# A nanobody against a YdhG-like protein: predicting the effect of each substitution

The target is a YdhG-like domain-containing protein from *Dactylosporangium*, and the binder is a nanobody.

Target sequence: MTGDGEPSGFEELLAEHCASIGALTRHLREVILAARPDLTERVYRGWPGLGFHHPSRGCIAAVYPARDHVSVGFEHGADLPDPHGLLEGTGRRLRYLRFKPDDSAPTHEHLIEYLALATA

Starting nanobody: QVQLQESGGGLVQAGGSLRLSCAASGITFPKNWRAWYRQTPGKQRERIAIIYWTGYTQYVDSVKGRFTISRDDAKNTMYLQMNSLIPEDTAVYYCNLEILAGLRVEEFWGRGTQVTVSS

Predicted structure:
Amino acid sequence: MTGDGEPSGFEELLAEHCASIGALTRHLREVILAARPDLTERVYRGWPGLGFHHPSRGCIAAVYPARDHVSVGFEHGADLPDPHGLLEGTGRRLRYLRFKPDDSAPTHEHLIEYLALATA
Amino acid sequence: QVQLQESGGGLVQAGGSLRLSCAASGITFPKNWRAWYRQTPGKQRERIAIIYWTGYTQYVDSVKGRFTISRDDAKNTMYLQMNSLIPEDTAVYYCNLEILAGLRVEEFWGRGTQVTVSS
């Protein structure tokens, strides 16, 4: 991984997805990096996705492309405030924002707000 | 300081086209996003199109396929191409630009330009 370039394995991650999912995934990655330029990226192979890691706090958020949507997951999402009712998931800790191409919500402002909550 | 100026509004007959422009000055953050909003009297301002520094765009359903947002970063100008105009598109159109300041969004607005679509 170098400078502003895409991390190793990211193109392979997107190769199994249609163009609209790829474009949305790249966009969400850019929003997260703009909001949190301090995070480092890891491409996950077992559960395909892109993790955003802090050296002392671990995974802050991860982006998971799927067939018709892209999820942004928060490892301790069950503990987050949910002021807009946008968090999905029924597990013990993980919660997700679910983005679809061409949907008007969640917005990039929503993503930035939940990132701020996840790092508080 | 960021300043935005809209142009290209006016009167047009239904079925016609207009191209709105928004010139920006004072931009110091390259990762910004821009939007067009419109407002009719008595209603809240509605975001109808948005374009990010990544090129990603979103539109509300009422303008999809008829309106196209674009940006030219070399000229610090954003555009809205408006085709197949209908009287319901009559509104004041506002240019909007947003940047991240830390984890907060700072927003900037133009003064607006009137678009009137006659039947």
């Amino acid at each position: 991984m170098t400078g502003d370039g895409e991390p190793s394995g990211f193109e392979e991650l997107l190769a199994e997805h249609c163009a609209s999912i790829g474009a949305l995934t790249r966009h969400l990655r850019e929003v997260i990096l703009a909001a949190r330029p301090d995070l480092t990226e890891r491409v996950y192979r077992g559960w395909p996705g892109l993790g955003f890691h802090h050296p002392s706090r671990g995974c802050i958020a991860a982006v998971y492309p799927a067939r018709d949507h892209v999820s942004v997951g928060f490892e301790h999402g069950a503990d987050l405030p949910d002021p807009h009712g946008l968090l999905e998931g029924t597990g013990r800790r993980l919660r997700y924002l679910r983005f679809k191409p061409d949907d008007s919500a969640p917005t990039h402002e929503h993503l930035i707000e939940y990132l701020a909550l996840a790092t508080a | 300081q960021v300043q935005l100026q809209e142009s290209g509004g006016g009167l047009v007959q239904a079925g016609g086209s207009l191209r709105l422009s928004c010139a920006a000055s004072g931009i110091t953050f390259p990762k910004n996003w821009r939007a067009w909003y419109r407002q009719t009297p008595g209603k809240q301002r509605e975001r109808i199109a948005i374009i990010y520094w990544t090129g990603y765009t979103q539109y509300v359903d009422s303008v999809k396929g008829r309106f196209t947002i674009s940006r030219d970063d070399a000229k610090n100008t954003m555009y809205l191409q408006m085709n197949s105009l209908i009287p319901e598109d009559t509104a004041v159109y506002y240019c909007n630009l947003e940047i991240l300041a830390g984890l907060r969004v700072e927003e900037f607005w133009g003064r607006g330009t009137q678009v009137t679509v006659s039947s």

Residues are numbered sequentially along each chain, not by an antibody scheme. Every structure and outcome below is computed: a structure prediction model's score for the interface stands in for binding, and nothing was measured in the lab.

## 1. Mutant L100E + L103K

What happens when two leucines in the binder's CDR3 become charged, one acidic and one basic?

The mutant is a poorer predicted binder, so the working design stays as it is. In that design, L100 packs against the target's A34, A35 and I112, and L103 against A35 and A116. The model finds no dependable placement for the mutant, so it offers no new contacts to compare. A likely reason is that charged side chains pay a price for being buried among small, greasy residues, though the pair doesn't show which substitution costs more.

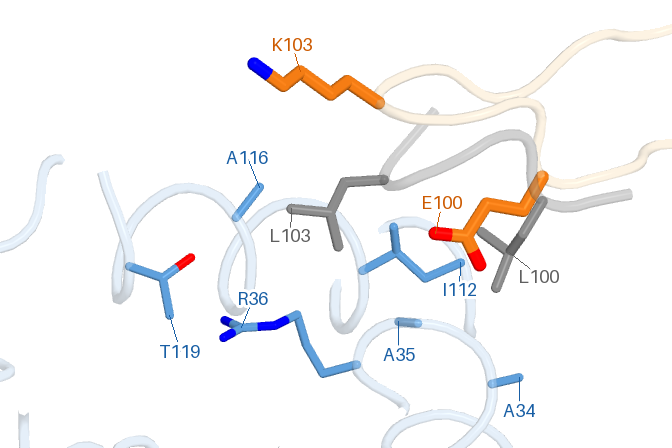
Close-up of L100E and L103K, with the old side chains in gray, the new ones in orange and target residues, including A34, A35, I112 and A116, in blue. Here and below, any dashes link polar atoms that lie close in one sampled model; the discussion ignores those that don't recur across predictions.

## 2. Mutant A101Y + V105I

Still in CDR3, what if A101 becomes a large aromatic and V105 gains one more carbon?

Computed binding goes up by a large margin, and both substitutions enter the working design. V105 had only a marginal contact with the target's E109 and I112; I105 packs against both. Y101, like A101 before it, has no lasting contact with the target. The gain comes despite two losses: K64's hydrogen bond to the backbone of D102, and L103's packing on A35. Isoleucine's extra bulk may fill space beside I112, but Y101's share remains unknown.

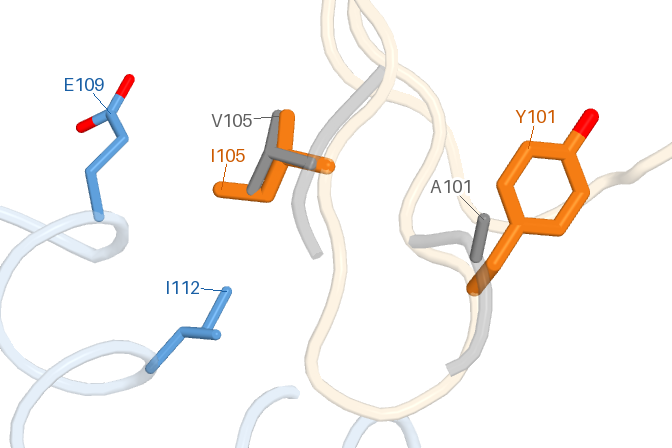
Close-up of V105I and A101Y, with target residues E109 and I112.

## 3. Mutant Y52L + L103E

Y52 is in CDR2 and L103 in CDR3. Can the first do without its ring and hydroxyl while the second takes a negative charge?

This pair is strongly disfavored by the calculation, and the working design is kept. There, Y52 packs on the target's H27 and H108 and hydrogen-bonds to H108, while L103 lies against R36, L115 and A116. The mutant has no trustworthy pose. Leucine can't make a side-chain hydrogen bond, which may be part of the cost. E103 might have been expected to pair with R36, but any such attraction doesn't rescue the mutant.

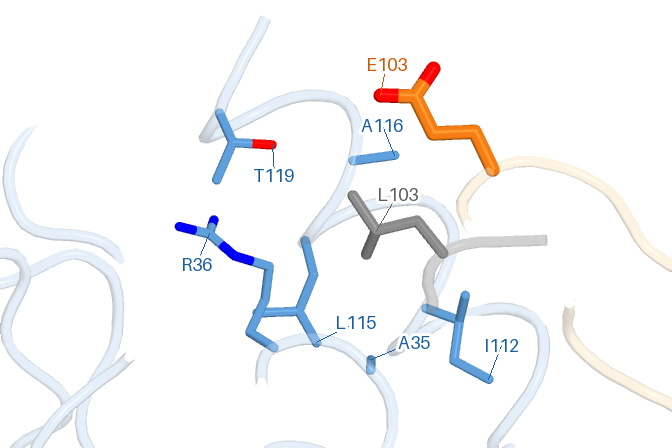
Close-up of L103E laid onto the earlier design's pose, with target residues including R36, L115 and A116.

## 4. Mutant W53K + Y56T

What if two CDR2 aromatics give way, W53 to lysine and Y56 to threonine?

Predicted binding is sharply reduced, and neither substitution is kept. W53 had covered the target's E30, V31 and A34, and Y56 had packed on L24 and H27. With the pair replaced, the model can't settle on a binding mode. The probable loss is broad aromatic surface: lysine could in principle attract E30, but it covers V31 and A34 less well.

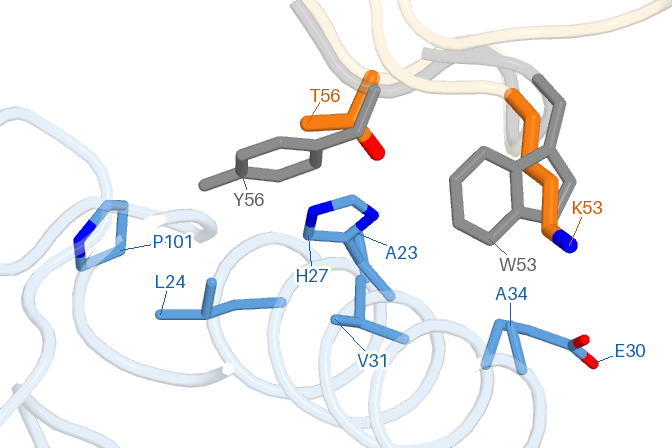
Close-up of W53K and Y56T laid onto the earlier design's pose, with target residues including L24, H27, E30, V31 and A34.

## 5. Mutant Y52K + Y56F

Here Y52 becomes a positive lysine, while Y56 loses only its hydroxyl. How does the CDR2 pair fare?

It is a far poorer predicted binder, and the working design doesn't change. Y52 had packed on H27 and H108, with a hydrogen bond to H108; Y56 had packed on L24 and H27. No reliable arrangement replaces these contacts. Lysine may be a poor neighbor for two histidines, which can themselves carry positive charge. Whether the missing hydroxyl at 56 also matters can't be told from this pair.

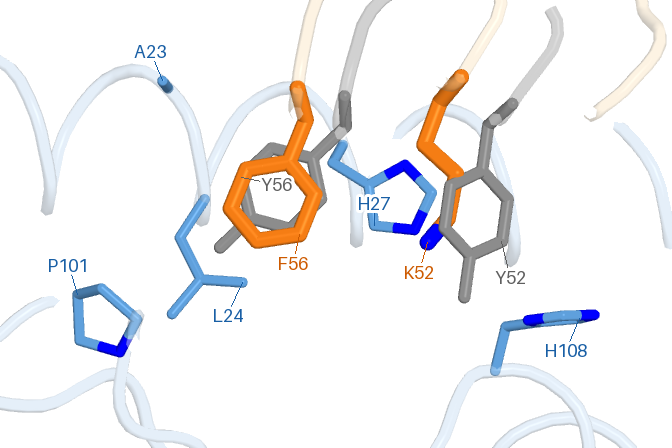
Close-up of Y56F and Y52K, with target residues including L24, H27 and H108.

## 6. Mutant Y56K + G102L

What if Y56 becomes lysine and G102, in CDR3, gains a side chain?

The calculation comes down heavily against it, and the working design stands. Y56 had its ring against L24 and H27, whereas G102 only just met A34 and A35. The mutant's pose is too uncertain to read. Lysine gives up the aromatic ring, and leucine may be too bulky where glycine fitted; the two effects can't be separated.

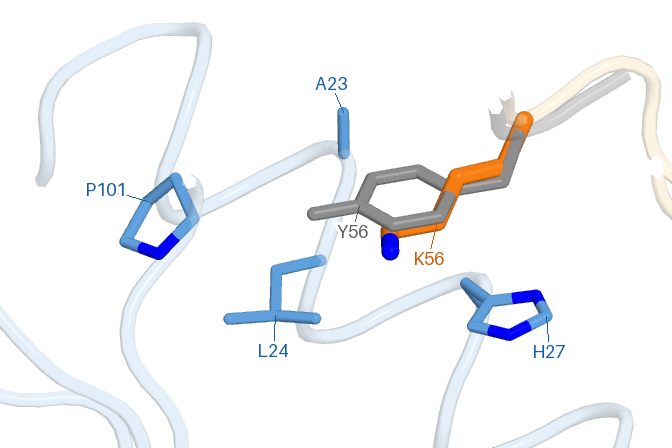
Close-up of Y56K laid onto the earlier design's pose, with target residues including L24 and H27.

## 7. Mutant Y56R + L103F

Arginine is long and positively charged; phenylalanine is greasy but larger than leucine. Do they suit positions 56 and 103?

Computed binding goes down steeply, and both substitutions are dropped. The working design keeps Y56 on L24 and H27, and L103 on R36, L115 and A116. The mutant yields no pose worth interpreting. F103 is still hydrophobic, so if it contributes to the loss, size is the likelier problem; R56 brings charge beside a histidine.

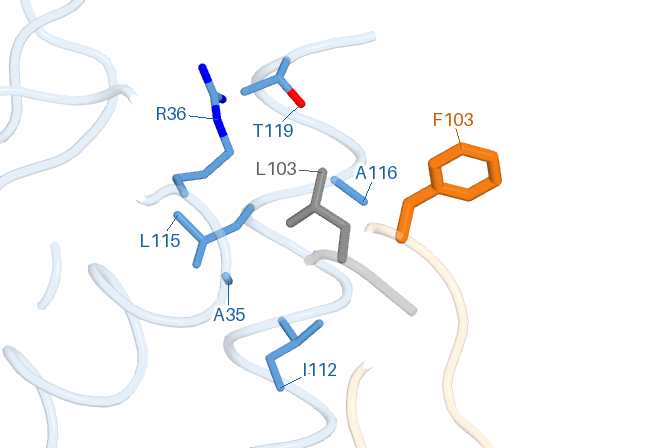
Close-up of L103F laid onto the earlier design's pose, with target residues including R36, L115 and A116.

## 8. Mutant W53K + Y56V

Would valine, small but hydrophobic, serve at position 56 when W53 is lysine?

Predicted binding is much reduced, and the working design is retained. The contacts at stake are W53's with E30, V31 and A34, and Y56's with L24 and H27. The model can't place the mutant with confidence. Valine is greasy but has no ring and far less surface than tyrosine, though W53K could account for the loss by itself.

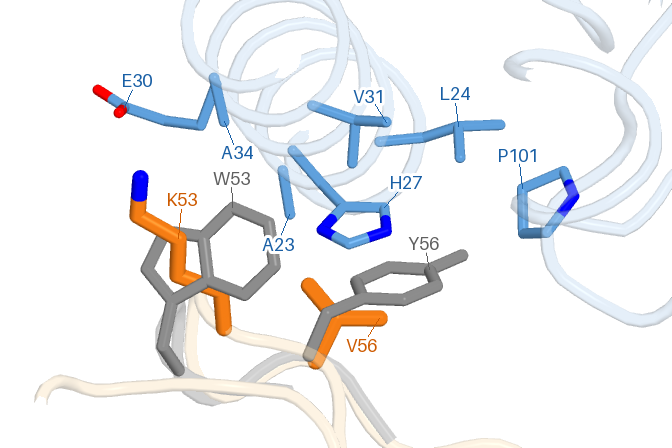
Close-up of W53K and Y56V laid onto the earlier design's pose, with target residues including L24, H27, E30, V31 and A34.

## 9. Mutant F29N + R34M

Both positions belong to CDR1, and neither has a steady contact with the target. Can changing them matter?

The mutant is a better predicted binder, and N29 and M34 join the working design. Neither new residue touches the target steadily. The differences lie nearby: W33 exchanges its hydrogen bond and packing on H108 for a hydrogen bond to E109 and packing on I112, and T54 now packs on H27. The substitutions may act indirectly, through the shape of the loop, but the contacts don't establish this.

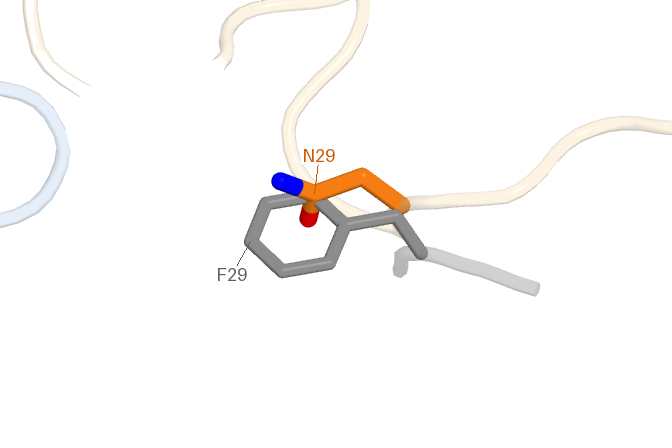
Close-up of F29N, with no target residue near enough to be drawn.

## 10. Mutant Y56S + L103I

What if Y56 shrinks to serine while L103 becomes isoleucine, its own isomer?

This mutant is strongly disfavored by the calculation, so the working design carries on unchanged. In it, Y56 packs on A23, L24, H27 and H108, and L103 on R36, L115 and A116. No firm pose emerges for the mutant. Serine is too small to replace tyrosine's surface, which is a plausible cause; the effect of the branched isoleucine is hidden behind it.

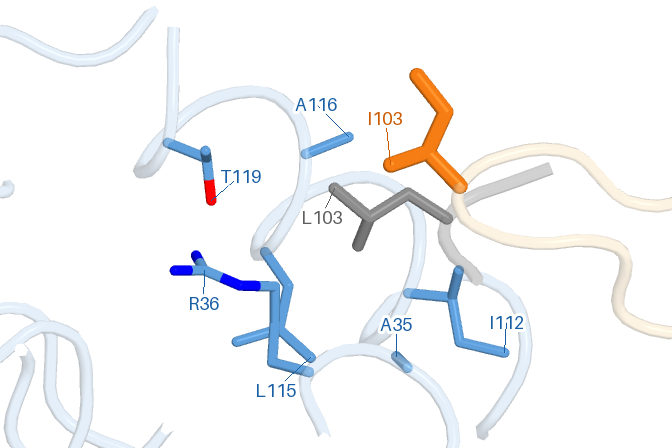
Close-up of L103I laid onto the earlier design's pose, with target residues including R36, L115 and A116.

## 11. Mutant Y52G + L100F

Y52 loses its whole side chain and L100 becomes aromatic. What is the net effect?

It is a poorer predicted binder, and the working design remains. This time the contacts can be read. Y52 had packed on H27 and H108 and hydrogen-bonded to H108 and E109; G52 has no steady contact. F100 keeps A34 but swaps A35 and I112 for H108. W33 moves onto H27 and H108, losing its hydrogen bond to E109, K31 loses A34, and E98 gains a hydrogen bond to H108. These gains evidently don't make up for the losses, perhaps because glycine has no side chain to offer.

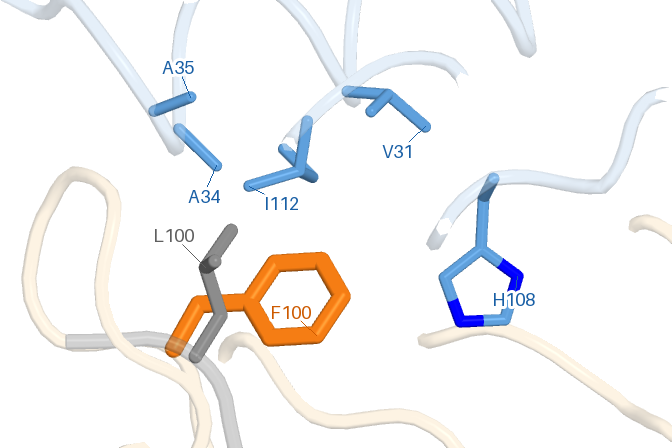
Close-up of L100F, with target residues including A34, A35, H108 and I112.

## 12. Mutant K31I + I50Y

What if K31 in CDR1 turns hydrophobic and I50 in CDR2 becomes a larger aromatic?

Predicted binding falls a long way, and the working design is unaltered. K31 had rested on A34, while I50 was only at the edge of contact with E109. The model gives the mutant no clear pose. Isoleucine should tolerate an alanine neighbor, so the bulk of Y50 is one suspect, but the pair leaves this open.

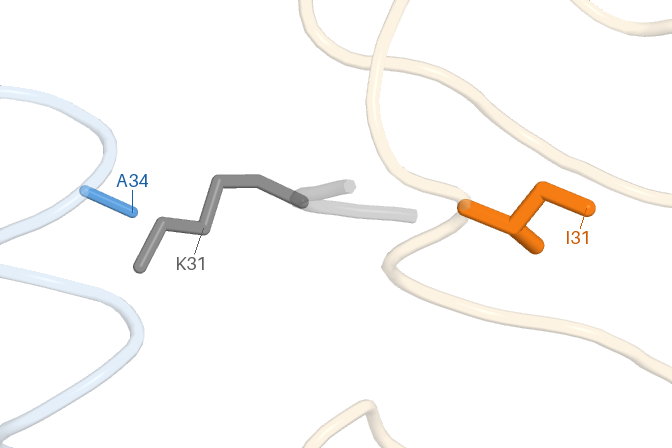
Close-up of K31I laid onto the earlier design's pose, with target residue A34.

## 13. Mutant L100F + L103V

Both CDR3 leucines stay hydrophobic, one becoming larger and the other smaller. Is that enough?

It is not: this is a far poorer predicted binder, and the leucines stay. F100 packs on the same A34, A35 and I112 as L100 did. V103, however, has no steady contact, where L103 had met R36, L115 and A116. K31 also loses A34, and W33 trades E109 for H108. Valine's shorter side chain may leave the position 103 contacts unfilled.

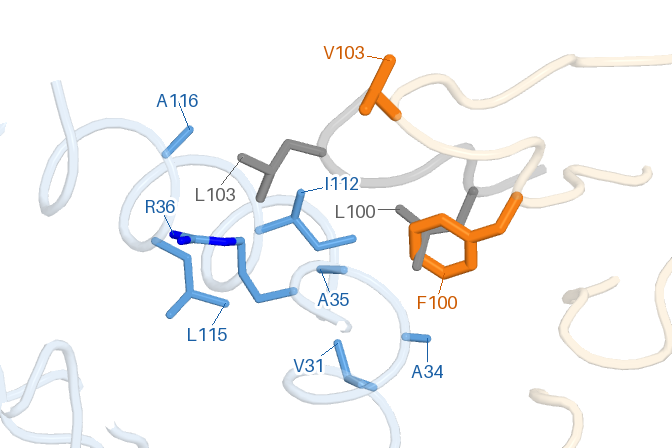
Close-up of L100F and L103V, with target residues including A34, A35, R36, I112, L115 and A116.

## 14. Mutant P30V + Y52E

What if P30 in CDR1 becomes valine and Y52 in CDR2 becomes acidic?

Predicted binding is improved, and V30 and E52 enter the working design. Position 30 has no steady target contact before or after. Y52 had packed on H27 and H108, with hydrogen bonds to H108 and E109; E52 packs on H27 and hydrogen-bonds to it. W33 now packs on V31 and H108, losing E109, E98 gains a hydrogen bond to H108, and T54 gives up its own to H27. A negative side chain plausibly suits a histidine, though V30's part is unresolved.

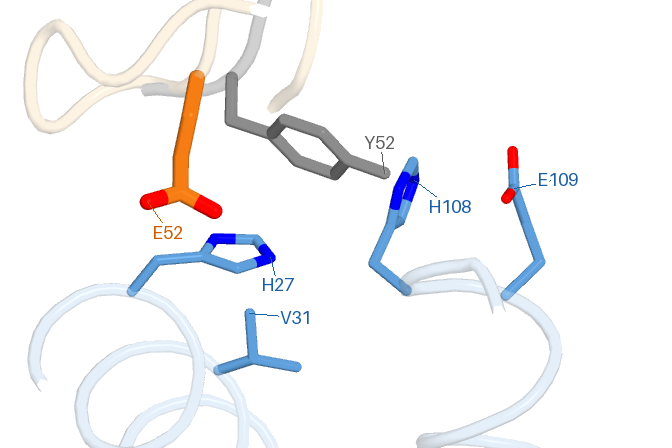
Close-up of Y52E, with target residues H27, V31, H108 and E109.

## 15. Mutant Y56H + G102V

Histidine keeps a ring at position 56, but a smaller, more polar one. Does it serve, with valine at 102?

Computed binding drops severely, and the working design is kept. Y56 had packed on A23, L24 and H27, and G102 had made slight contact with A35. The mutant has no pose firm enough to analyze. Histidine offers less ring surface than tyrosine, and valine adds bulk at a glycine; either could contribute.

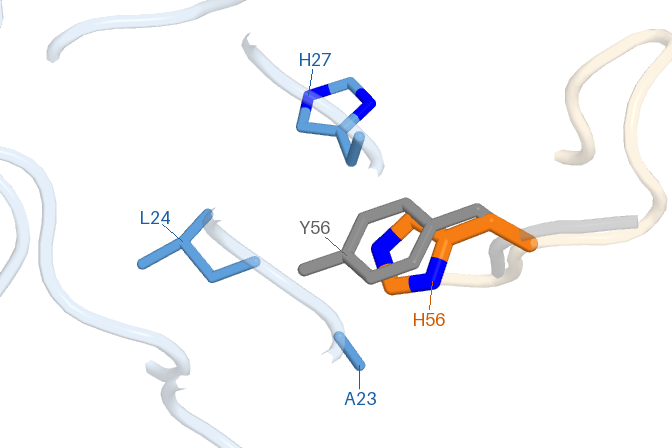
Close-up of Y56H laid onto the earlier design's pose, with target residues A23, L24 and H27.

## 16. Mutant K31F + I105Q

K31 becomes aromatic, and I105 becomes a polar residue of similar length. What follows?

The mutant is a much poorer predicted binder, and both original residues stay. K31 had packed on A34, and I105 on E109 and I112. The model no longer commits to a pose. Glutamine's polar end is probably a poor match for I112, but K31F may share the blame.

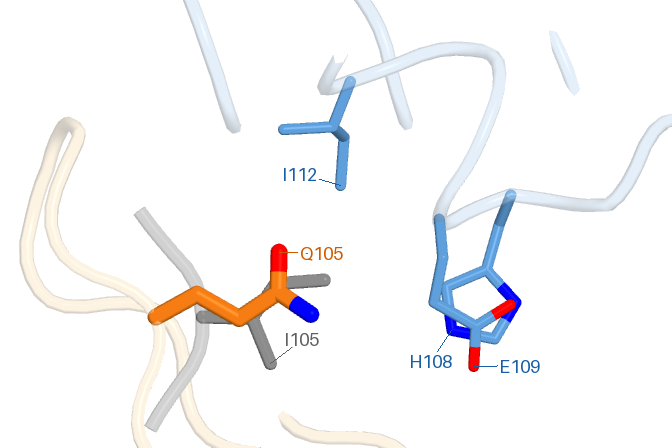
Close-up of I105Q laid onto the earlier design's pose, with target residues H108, E109 and I112.

## 17. Mutant E52H + L100W

What if E52 becomes histidine and L100 becomes tryptophan, the largest side chain?

The calculation strongly disfavors the pair, and the working design holds. E52 had packed on and hydrogen-bonded to H27, while L100 had packed on A34, A35 and I112. No convincing pose is found. Histidine lacks glutamate's negative charge, and tryptophan may be too large for leucine's place; the pair can't divide the cost between them.

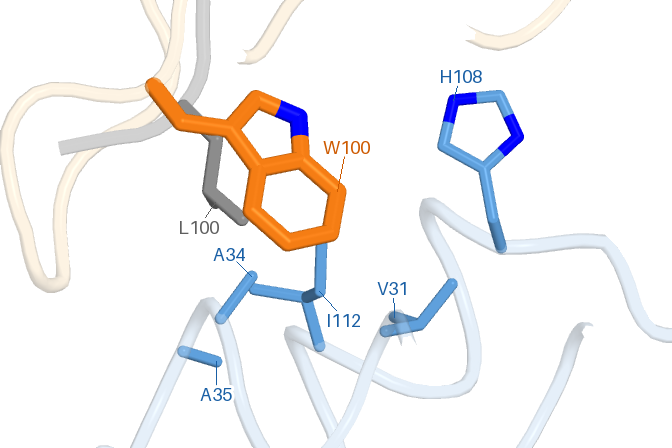
Close-up of L100W laid onto the earlier design's pose, with target residues including A34, A35, H108 and I112.

## The best design and what this target wants

The best design overall is the P30V + Y52E mutant, which also carries F29N, R34M, A101Y and V105I. It is a far better predicted binder than the starting nanobody.

Final nanobody: QVQLQESGGGLVQAGGSLRLSCAASGITNVKNWMAWYRQTPGKQRERIAIIEWTGYTQYVDSVKGRFTISRDDAKNTMYLQMNSLIPEDTAVYYCNLEILYGLRIEEFWGRGTQVTVSS

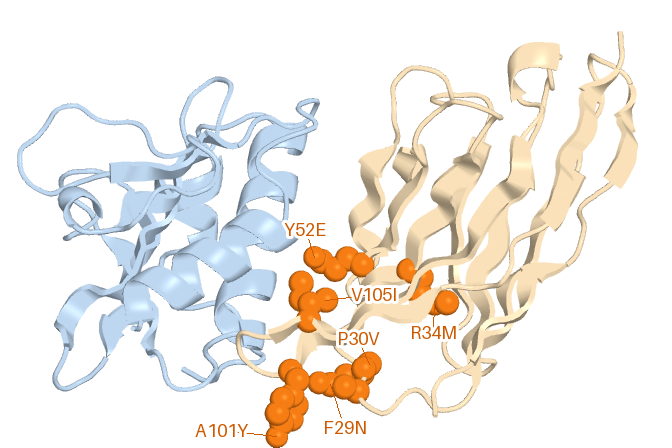
The whole final complex, with the target in pale blue, the binder in pale orange and the side chains that differ from the start as orange spheres.

The predictions favor a hydrophobic CDR3 against the target's helices. L100 covers A34, A35 and I112; L103 reaches R36, L115, A116 and T119; I105 packs on E109 and I112. At 103, every replacement tried (lysine, glutamate, phenylalanine, isoleucine and valine) came in a losing pair, so leucine is the safest choice. At 100, glutamate, phenylalanine and tryptophan lost too, although phenylalanine could keep the same contacts. At 105, isoleucine came with a gain and glutamine with a loss.

In CDR2, the predictions favor keeping broad aromatics: W53 over E30 and A34, and Y56 over A23, L24 and H27. No replacement at 56 succeeded, whether small, charged or aromatic, but each had a partner that might share the blame. Position 52, facing H27, did best as glutamate; leucine, lysine, glycine and histidine all appeared in losing pairs.

Charge belongs around the rim. R47 forms a salt bridge with E109 and K64 with D102, while E98 hydrogen-bonds to H108 despite sitting near the like-charged E109. None of these three was varied, so their importance is inferred from contacts alone. The same caution applies to W33, whose partners shift among H108, E109, V31 and I112.

What to avoid, on these predictions, is charge in the leucine patch, loss of the CDR2 aromatics, and added bulk at G102, which appeared only in losing pairs. Substitutions away from the contacts, such as F29N + R34M, can still accompany a gain, for reasons the contacts don't reveal.